The target was a PsbP C-terminal domain-containing protein from Rubritalea, and the sequence used may be one domain of it. The site centred on an extended stretch of its chain, along with nearby loops.

Target sequence: MHNAIATTVMNLRKLALGLVPMIALTSCDENTNPVEVSETRKLTSYDDESNLAVAMPKNWRRVPSTRFRDYNCKFNEIGEVYISIGSGDIKSNAERWLKQFGDTREVVVSELEKLDVMGSKAVILEAEGTFAGMRGVTIEDAGLLGLLVETRGNLITVKMIGKKEEVQAQRENFIAFSKSIQWK

Starting minibinder, 67 residues: SSMKVRVDGVEVPIGDPYLNVKDGYASRRFVIAYKDIKNAQRITLTINYKDKKGELIEITLLIFEKQ

Structure prediction before any mutation:
Amino acid sequence: MHNAIATTVMNLRKLALGLVPMIALTSCDENTNPVEVSETRKLTSYDDESNLAVAMPKNWRRVPSTRFRDYNCKFNEIGEVYISIGSGDIKSNAERWLKQFGDTREVVVSELEKLDVMGSKAVILEAEGTFAGMRGVTIEDAGLLGLLVETRGNLITVKMIGKKEEVQAQRENFIAFSKSIQWK
Amino acid sequence: SSMKVRVDGVEVPIGDPYLNVKDGYASRRFVIAYKDIKNAQRITLTINYKDKKGELIEITLLIFEKQ
């Protein structure tokens, strides 16, 4: 069993159904008794499972992909940057992103900044404001740096969201990251 | 390498941290005060490590969830 155990927490990961704490409870509420947690676990499989090869900037961290995030990163504690492989057109997606910042402007795709990504012409979109994310996540003074490219029948997007000044500071990393994207 | 423990979304202090990531496995150990977990609904562990390619990885593991 676990070293220095003072509580019922024998193996926290195995508490699926009906486990009862087993401790001497005479003073547990004021008790600072140490509880040791120890485990060896196989890590998740998102390593090497992406259809994309990328060069992640130094000091960014890769985090688990999701259904809608094919390569998912953090550039600081709250700042996110991720690649999605999807469909639809650049204009519709760009306008949807702006609405998350309360920005209802019409996007004129031909006027957006261009960048060569994955052998095609990508466009760059920028926004600032209060970001309203899913499940009530809100970022005040947020920034968006987004890239959209149509290639091989897909819409590939790179989306960076965080505090606006932190996003601005990451612009060179965002461009280098986007330019590094290749199909495996 | 680093570890952070959150109880119901709030980071709590840990003692005697040990983390070793090798061959796709994470061996980990830490100490936490009983008062910080006695009423917990959900406890998560976030680990940061470098993979074999030198890429920084962050992963969050569920340690405990009540009911």

Binder strand 3 and its flanking loops paired backbone to backbone with target N33 through L43, while strand 5 lay against target Y46, R61 and R62. Nothing was measured: the structures were predicted, and every effect on binding was judged from a model's rating of the interface. Each round made one or two swaps in the parent, the best binder up to that point.

## Round 1: position 38

The first swap was K to H at position 38, a loop lysine with no steady target contact. Predicted affinity held level, and the parent stayed. H38 hydrogen-bonded to target D29, but binder E55 lost target M56 and Y71, so gains and losses may have cancelled.

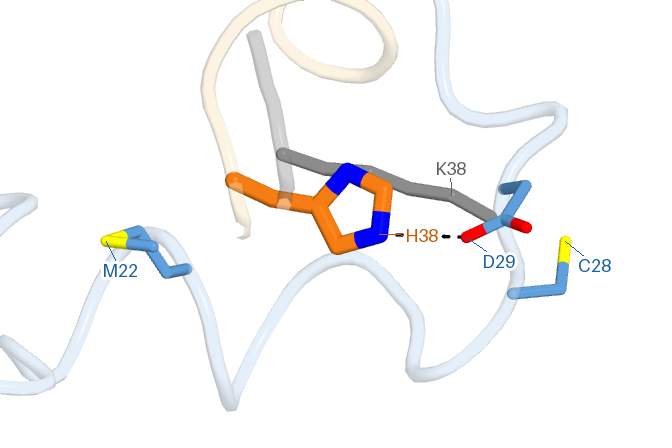
K to H at position 38, with the old side chain gray, the new one orange, and target M22, C28 and D29 blue. Each close-up shows one of several predicted models, with close polar atoms joined by dashes; some don't hold up in repeat predictions, and the text doesn't count them.

## Round 2: position 53

Another loop lysine without a lasting target contact was changed, K to F at position 53. The variant scored far below the parent and was dropped. It could not be placed on the target with confidence, so no contacts explained the loss.

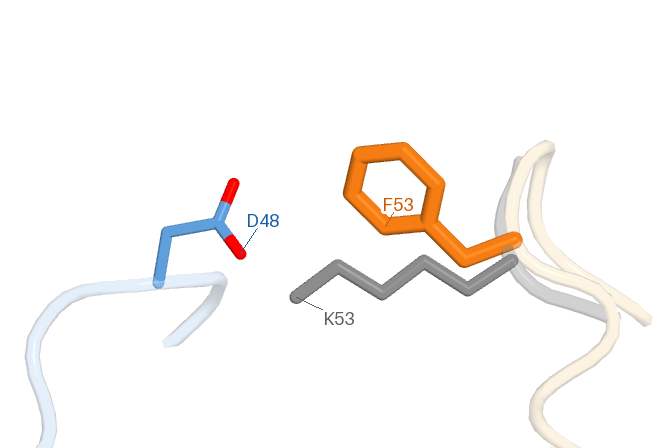
K to F at position 53 near target D48, with the variant laid onto the parent's pose.

## Round 3: position 26

A to V at position 26 replaced a strand 3 alanine that paired with the backbone of target R41 and touched L43. It scored about level and was not kept. Valine added packing against target R41, apparently to little effect.

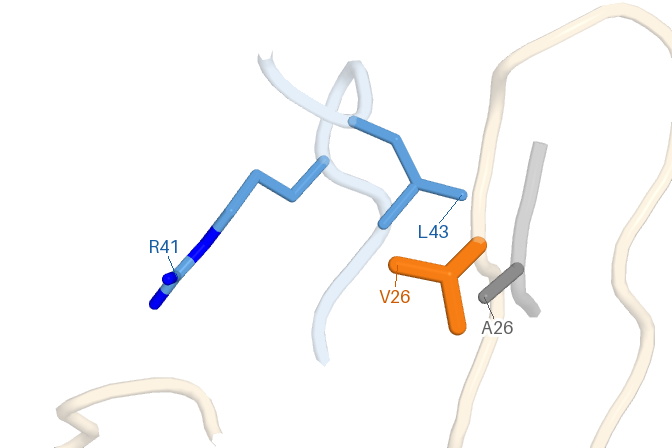
A to V at position 26, beside target R41 and L43.

## Round 4: position 28

Next came R to F at position 28, in strand 3. The arginine had a backbone hydrogen bond and a salt bridge with target E39, and lay close to target R41. Predicted affinity rose sharply, and this became the parent.

F28 kept the backbone bond and packing with target E39, while binder Y34 and I37 gained contact with target L15. Removing a positive charge beside target R41 probably outweighed losing the salt bridge.

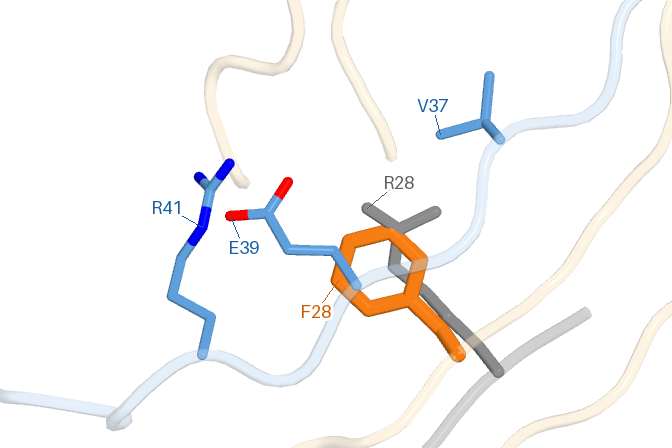
R to F at position 28, with target V37, E39 and R41.

## Round 5: positions 24 and 62

G to Y at position 24, in a loop, came with L to W at position 62, in strand 5. The old residues hydrogen-bonded through their backbones to target L43 and R41, respectively. The pair scored below the parent and was discarded.

Both bonds survived and Y24 reached target Y46, but the binder lost packing against target L12 and L15. Either larger side chain may have disturbed the fit.

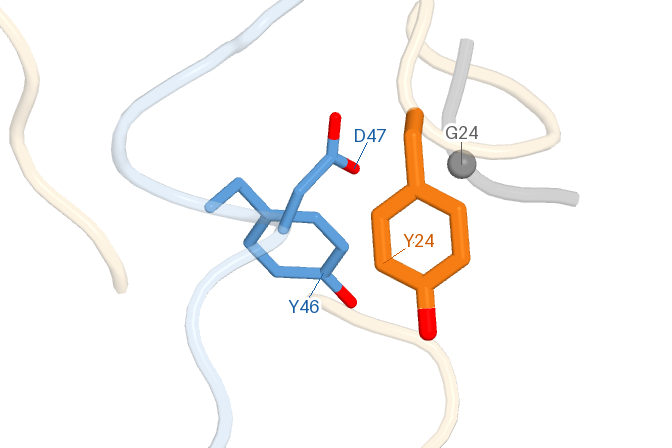
G to Y at position 24, near target Y46 and D47.

## Round 6: position 61

L to V at position 61 shortened a strand 5 side chain resting on target R41 and L43. Predicted affinity barely moved, and leucine stayed. V61 touched only R41, which binder F28 now also reached, perhaps compensating.

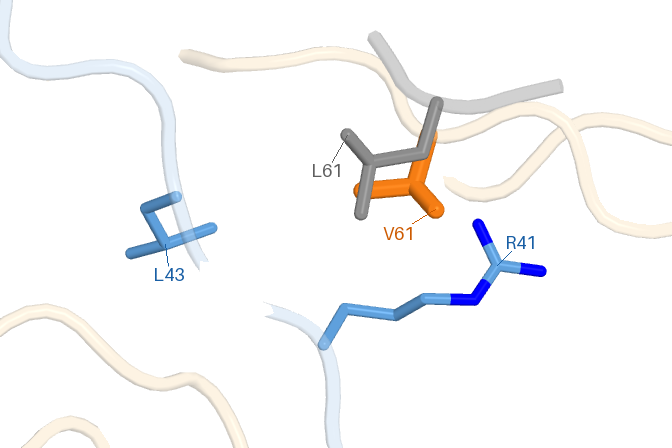
L to V at position 61, with target R41 and L43.

## Round 7: position 26

A to V at position 26 returned, now alongside binder F28, with the alanine still contacting target R41 and L43. The variant tied with the parent and was set aside. Valine again leaned on target R41, but binder L61 lost target L43, suggesting that packing had merely been redistributed.

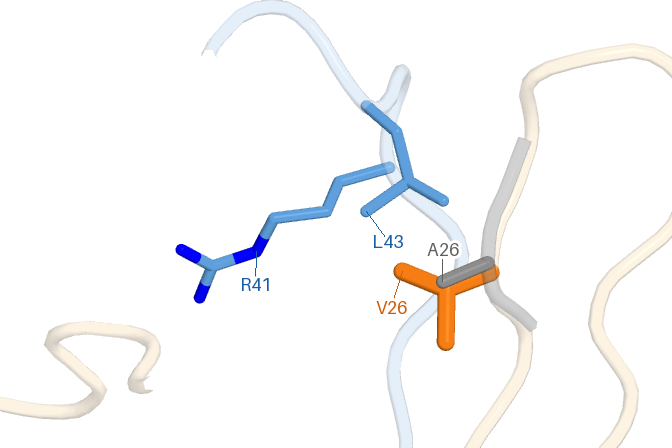
A to V at position 26, against target R41 and L43.

## Round 8: positions 27 and 59

This round combined S to T at position 27 with I to K at position 59. The strand 3 serine hydrogen-bonded to target T40, and the strand 5 isoleucine touched target Y46. The variant scored above the parent and replaced it.

T27 kept its bond, while K59 lay along target L43, T44 and Y46 and hydrogen-bonded to T44. Threonine's preference for strands or lysine's reach could have helped, but neither swap was tested alone.

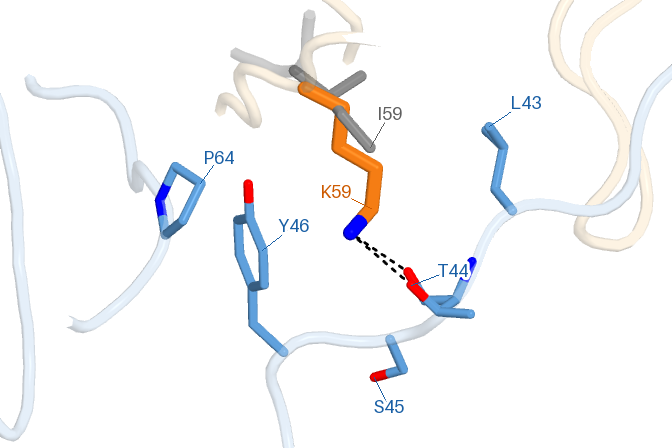
I to K at position 59, among target L43, T44, S45, Y46 and P64.

## Round 9: positions 4 and 25

K to A at position 4 accompanied Y to K at position 25. The strand 1 lysine formed a salt bridge with target E77, and the strand 3 tyrosine covered target T40, R41 and K42. Predicted affinity was essentially unchanged, and neither swap was kept. The bridge vanished and K25 touched only T40, suggesting that the lost contacts mattered little.

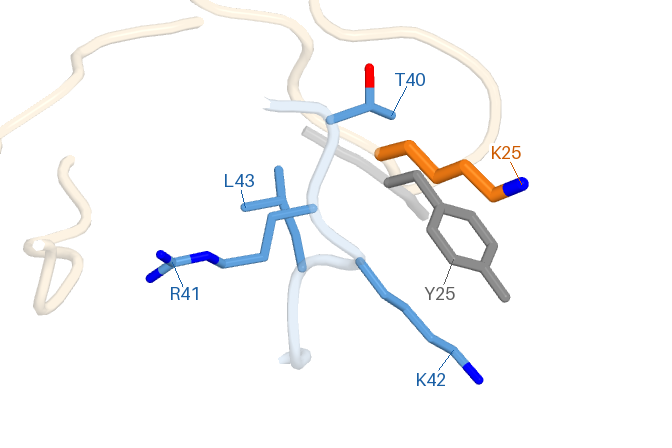
Y to K at position 25, beside target T40 through L43.

## Round 10: positions 34 and 61

The swaps were Y to P at position 34 and L to A at position 61. The loop tyrosine bonded to the backbone of target N33 and touched V35; the leucine met target R41 and L43. The result scored level with the parent, which stayed.

Proline, lacking a backbone NH, lost the bond but rested on target N33 and P34, while A61 only grazed R41. New packing by binder F28 and I63 may have made up the difference.

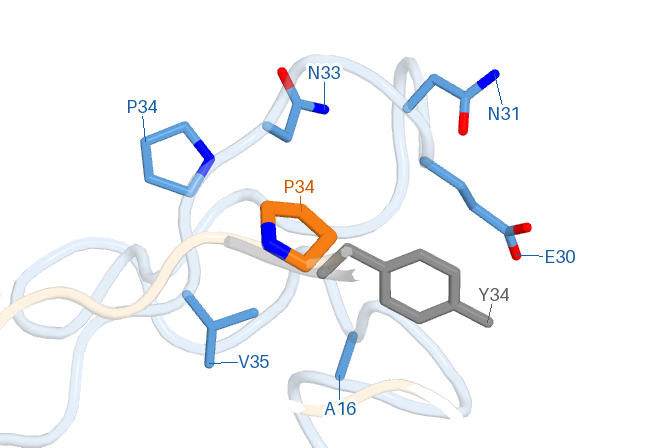
Y to P at position 34, near target N33, P34 and V35.

## Round 11: positions 25 and 59

Y to W at position 25 was paired with K to S at position 59. The tyrosine lay over target T40 through K42, and the lysine engaged target L43, T44 and Y46. Predicted affinity held steady, leaving the parent in place.

W25 matched the tyrosine's contacts, while S59 merely brushed target Y46. Either the lysine's hydrogen bonds counted for little or tryptophan offset their loss.

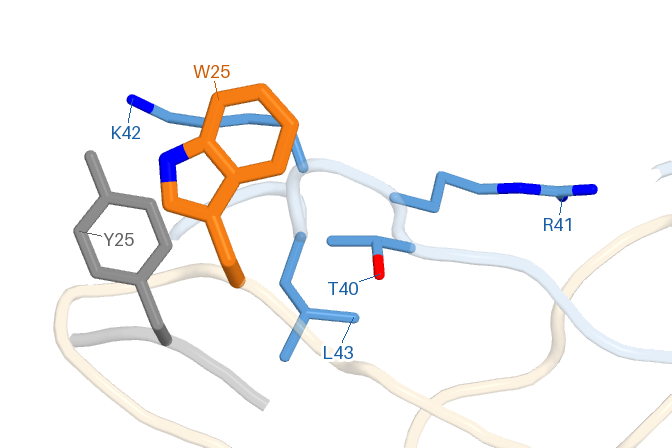
Y to W at position 25, with target T40 through L43.

## Round 12: position 31

V to L at position 31 enlarged a strand 3 residue touching target P34 and E36. It scored about the same and was not adopted. Leucine met the same partners, so its extra length seemed to offer little.

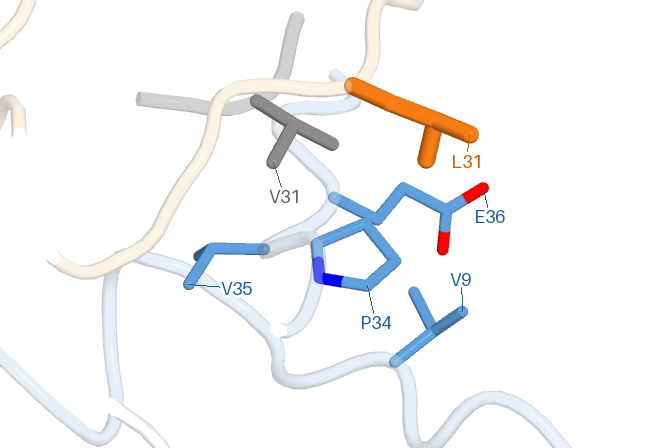
V to L at position 31, near target V9, P34, V35 and E36.

## Round 13: position 48

In strand 4, N to I at position 48 replaced an asparagine hydrogen-bonded to target R61. Predicted affinity rose, making this the parent. I48 packed against R61 instead. Arginine's long carbon stem can accept a nonpolar neighbour, and isoleucine suits strands, so either effect may have contributed.

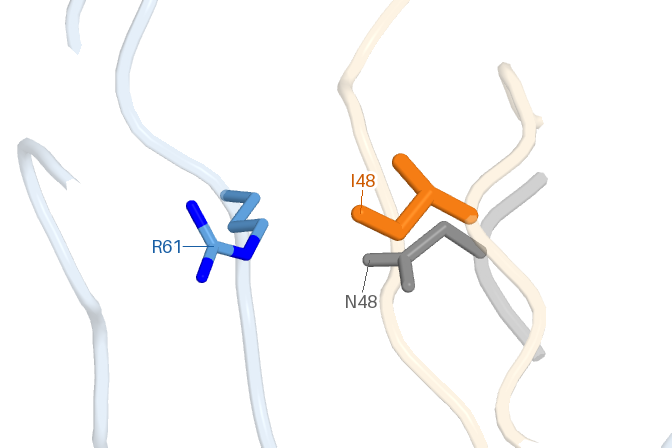
N to I at position 48, beside target R61.

## Round 14: positions 29 and 58

R to L at position 29 came with E to W at position 58. The strand 3 arginine touched target E36 and S38. The strand 5 glutamate formed salt bridges with target R61 and K74, and backbone hydrogen bonds with Y46 and R62. Predicted affinity fell steeply, and the pair was rejected.

L29 kept the arginine's partners, but the binder shifted and W58 landed on target T66 and R67. Losing the glutamate's network was the likelier cause, though the swaps were not separated.

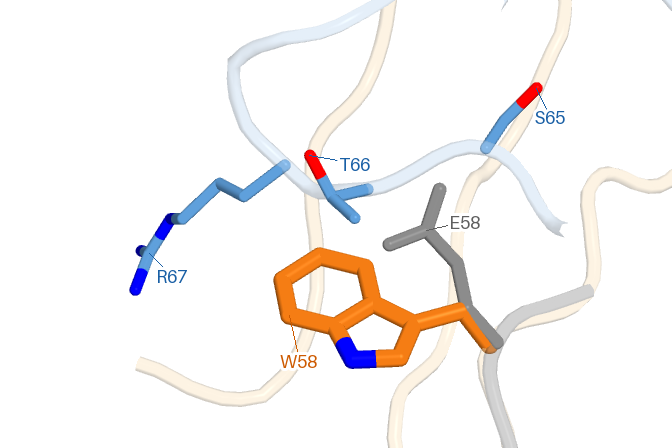
E to W at position 58 near target S65, T66 and R67, with the old binder laid onto the new pose.

## Round 15: positions 58 and 62

E to Q at position 58 neutralized that same glutamate, and L to G at position 62 trimmed a residue whose backbone bonded to target R41. The variant scored far below the parent and was dropped.

G62 kept its bond, but the binder moved again, with Q58 meeting target T66 and D70. Glutamine is close to glutamate in shape, which pointed to the missing charge, although glycine could also have loosened strand 5.

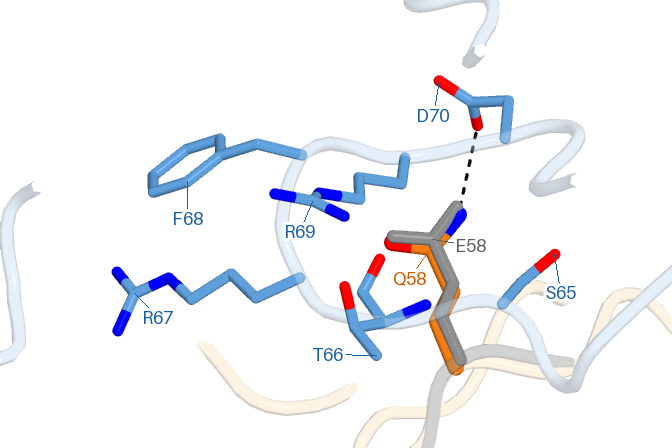
E to Q at position 58 near target S65 through D70, with the old binder laid onto the new pose.

## Round 16: position 26

A to S at position 26 added a hydroxyl where alanine contacted target R41 and L43. Predicted affinity stayed flat, and alanine remained. Serine made another hydrogen bond to the R41 backbone, perhaps only repaying the cost of shedding water.

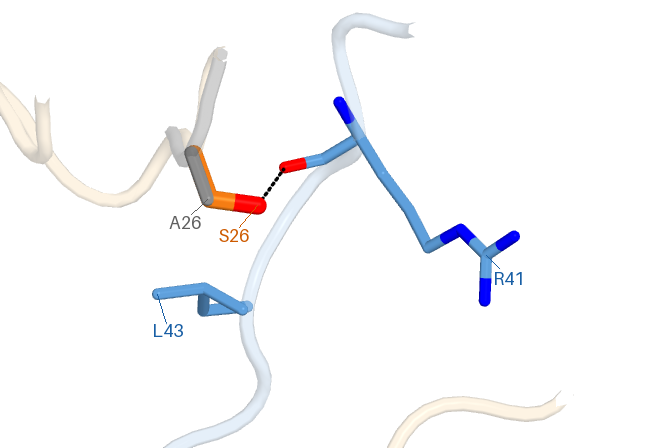
A to S at position 26, with target R41 and L43.

## Round 17: position 33

A to R at position 33 replaced an alanine at the end of strand 3 that skimmed target N31, T32 and N33. It scored on a par with the parent and was not retained. Arginine scarcely reached those residues either, probably finding no useful partner.

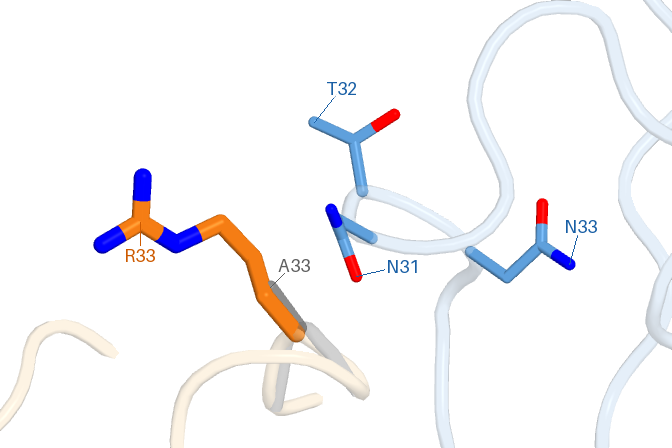
A to R at position 33, near target N31, T32 and N33.

## The final design and what the predictions favored

The best design came from round 13 and scored far above the start. It carried S to T at position 27, R to F at position 28, N to I at position 48 and I to K at position 59.

Final sequence: SSMKVRVDGVEVPIGDPYLNVKDGYATFRFVIAYKDIKNAQRITLTIIYKDKKGELIEKTLLIFEKQ

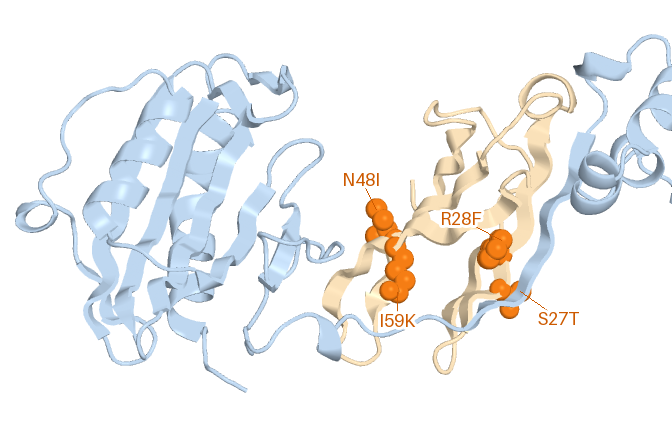
The final complex, with the target pale blue, the binder pale orange, and side chains that differ from the start as orange spheres.

The predictions favored a binder whose positions 24 to 35 paired with the target backbone from L43 back to N31, with nonpolar residues such as binder I37, I43 and F64 against target L12, L15 and A16. The clearest side-chain preferences were phenylalanine over arginine at position 28, near positive target R41, and isoleucine over asparagine at 48, against target R61. Glutamate at 58, between target R61 and K74, appeared to anchor the pose, although it was only changed in paired swaps. Binder T27 and K59 were favored together, with their separate shares unknown.

Binder positions 4, 25, 26, 31, 33, 34, 38 and 61 tolerated the swaps tried, and extra contacts alone did not reliably raise predicted affinity. The predictions argued against phenylalanine at 53, large aromatics at 24 and 62 together, and combinations that removed the negative charge at 58.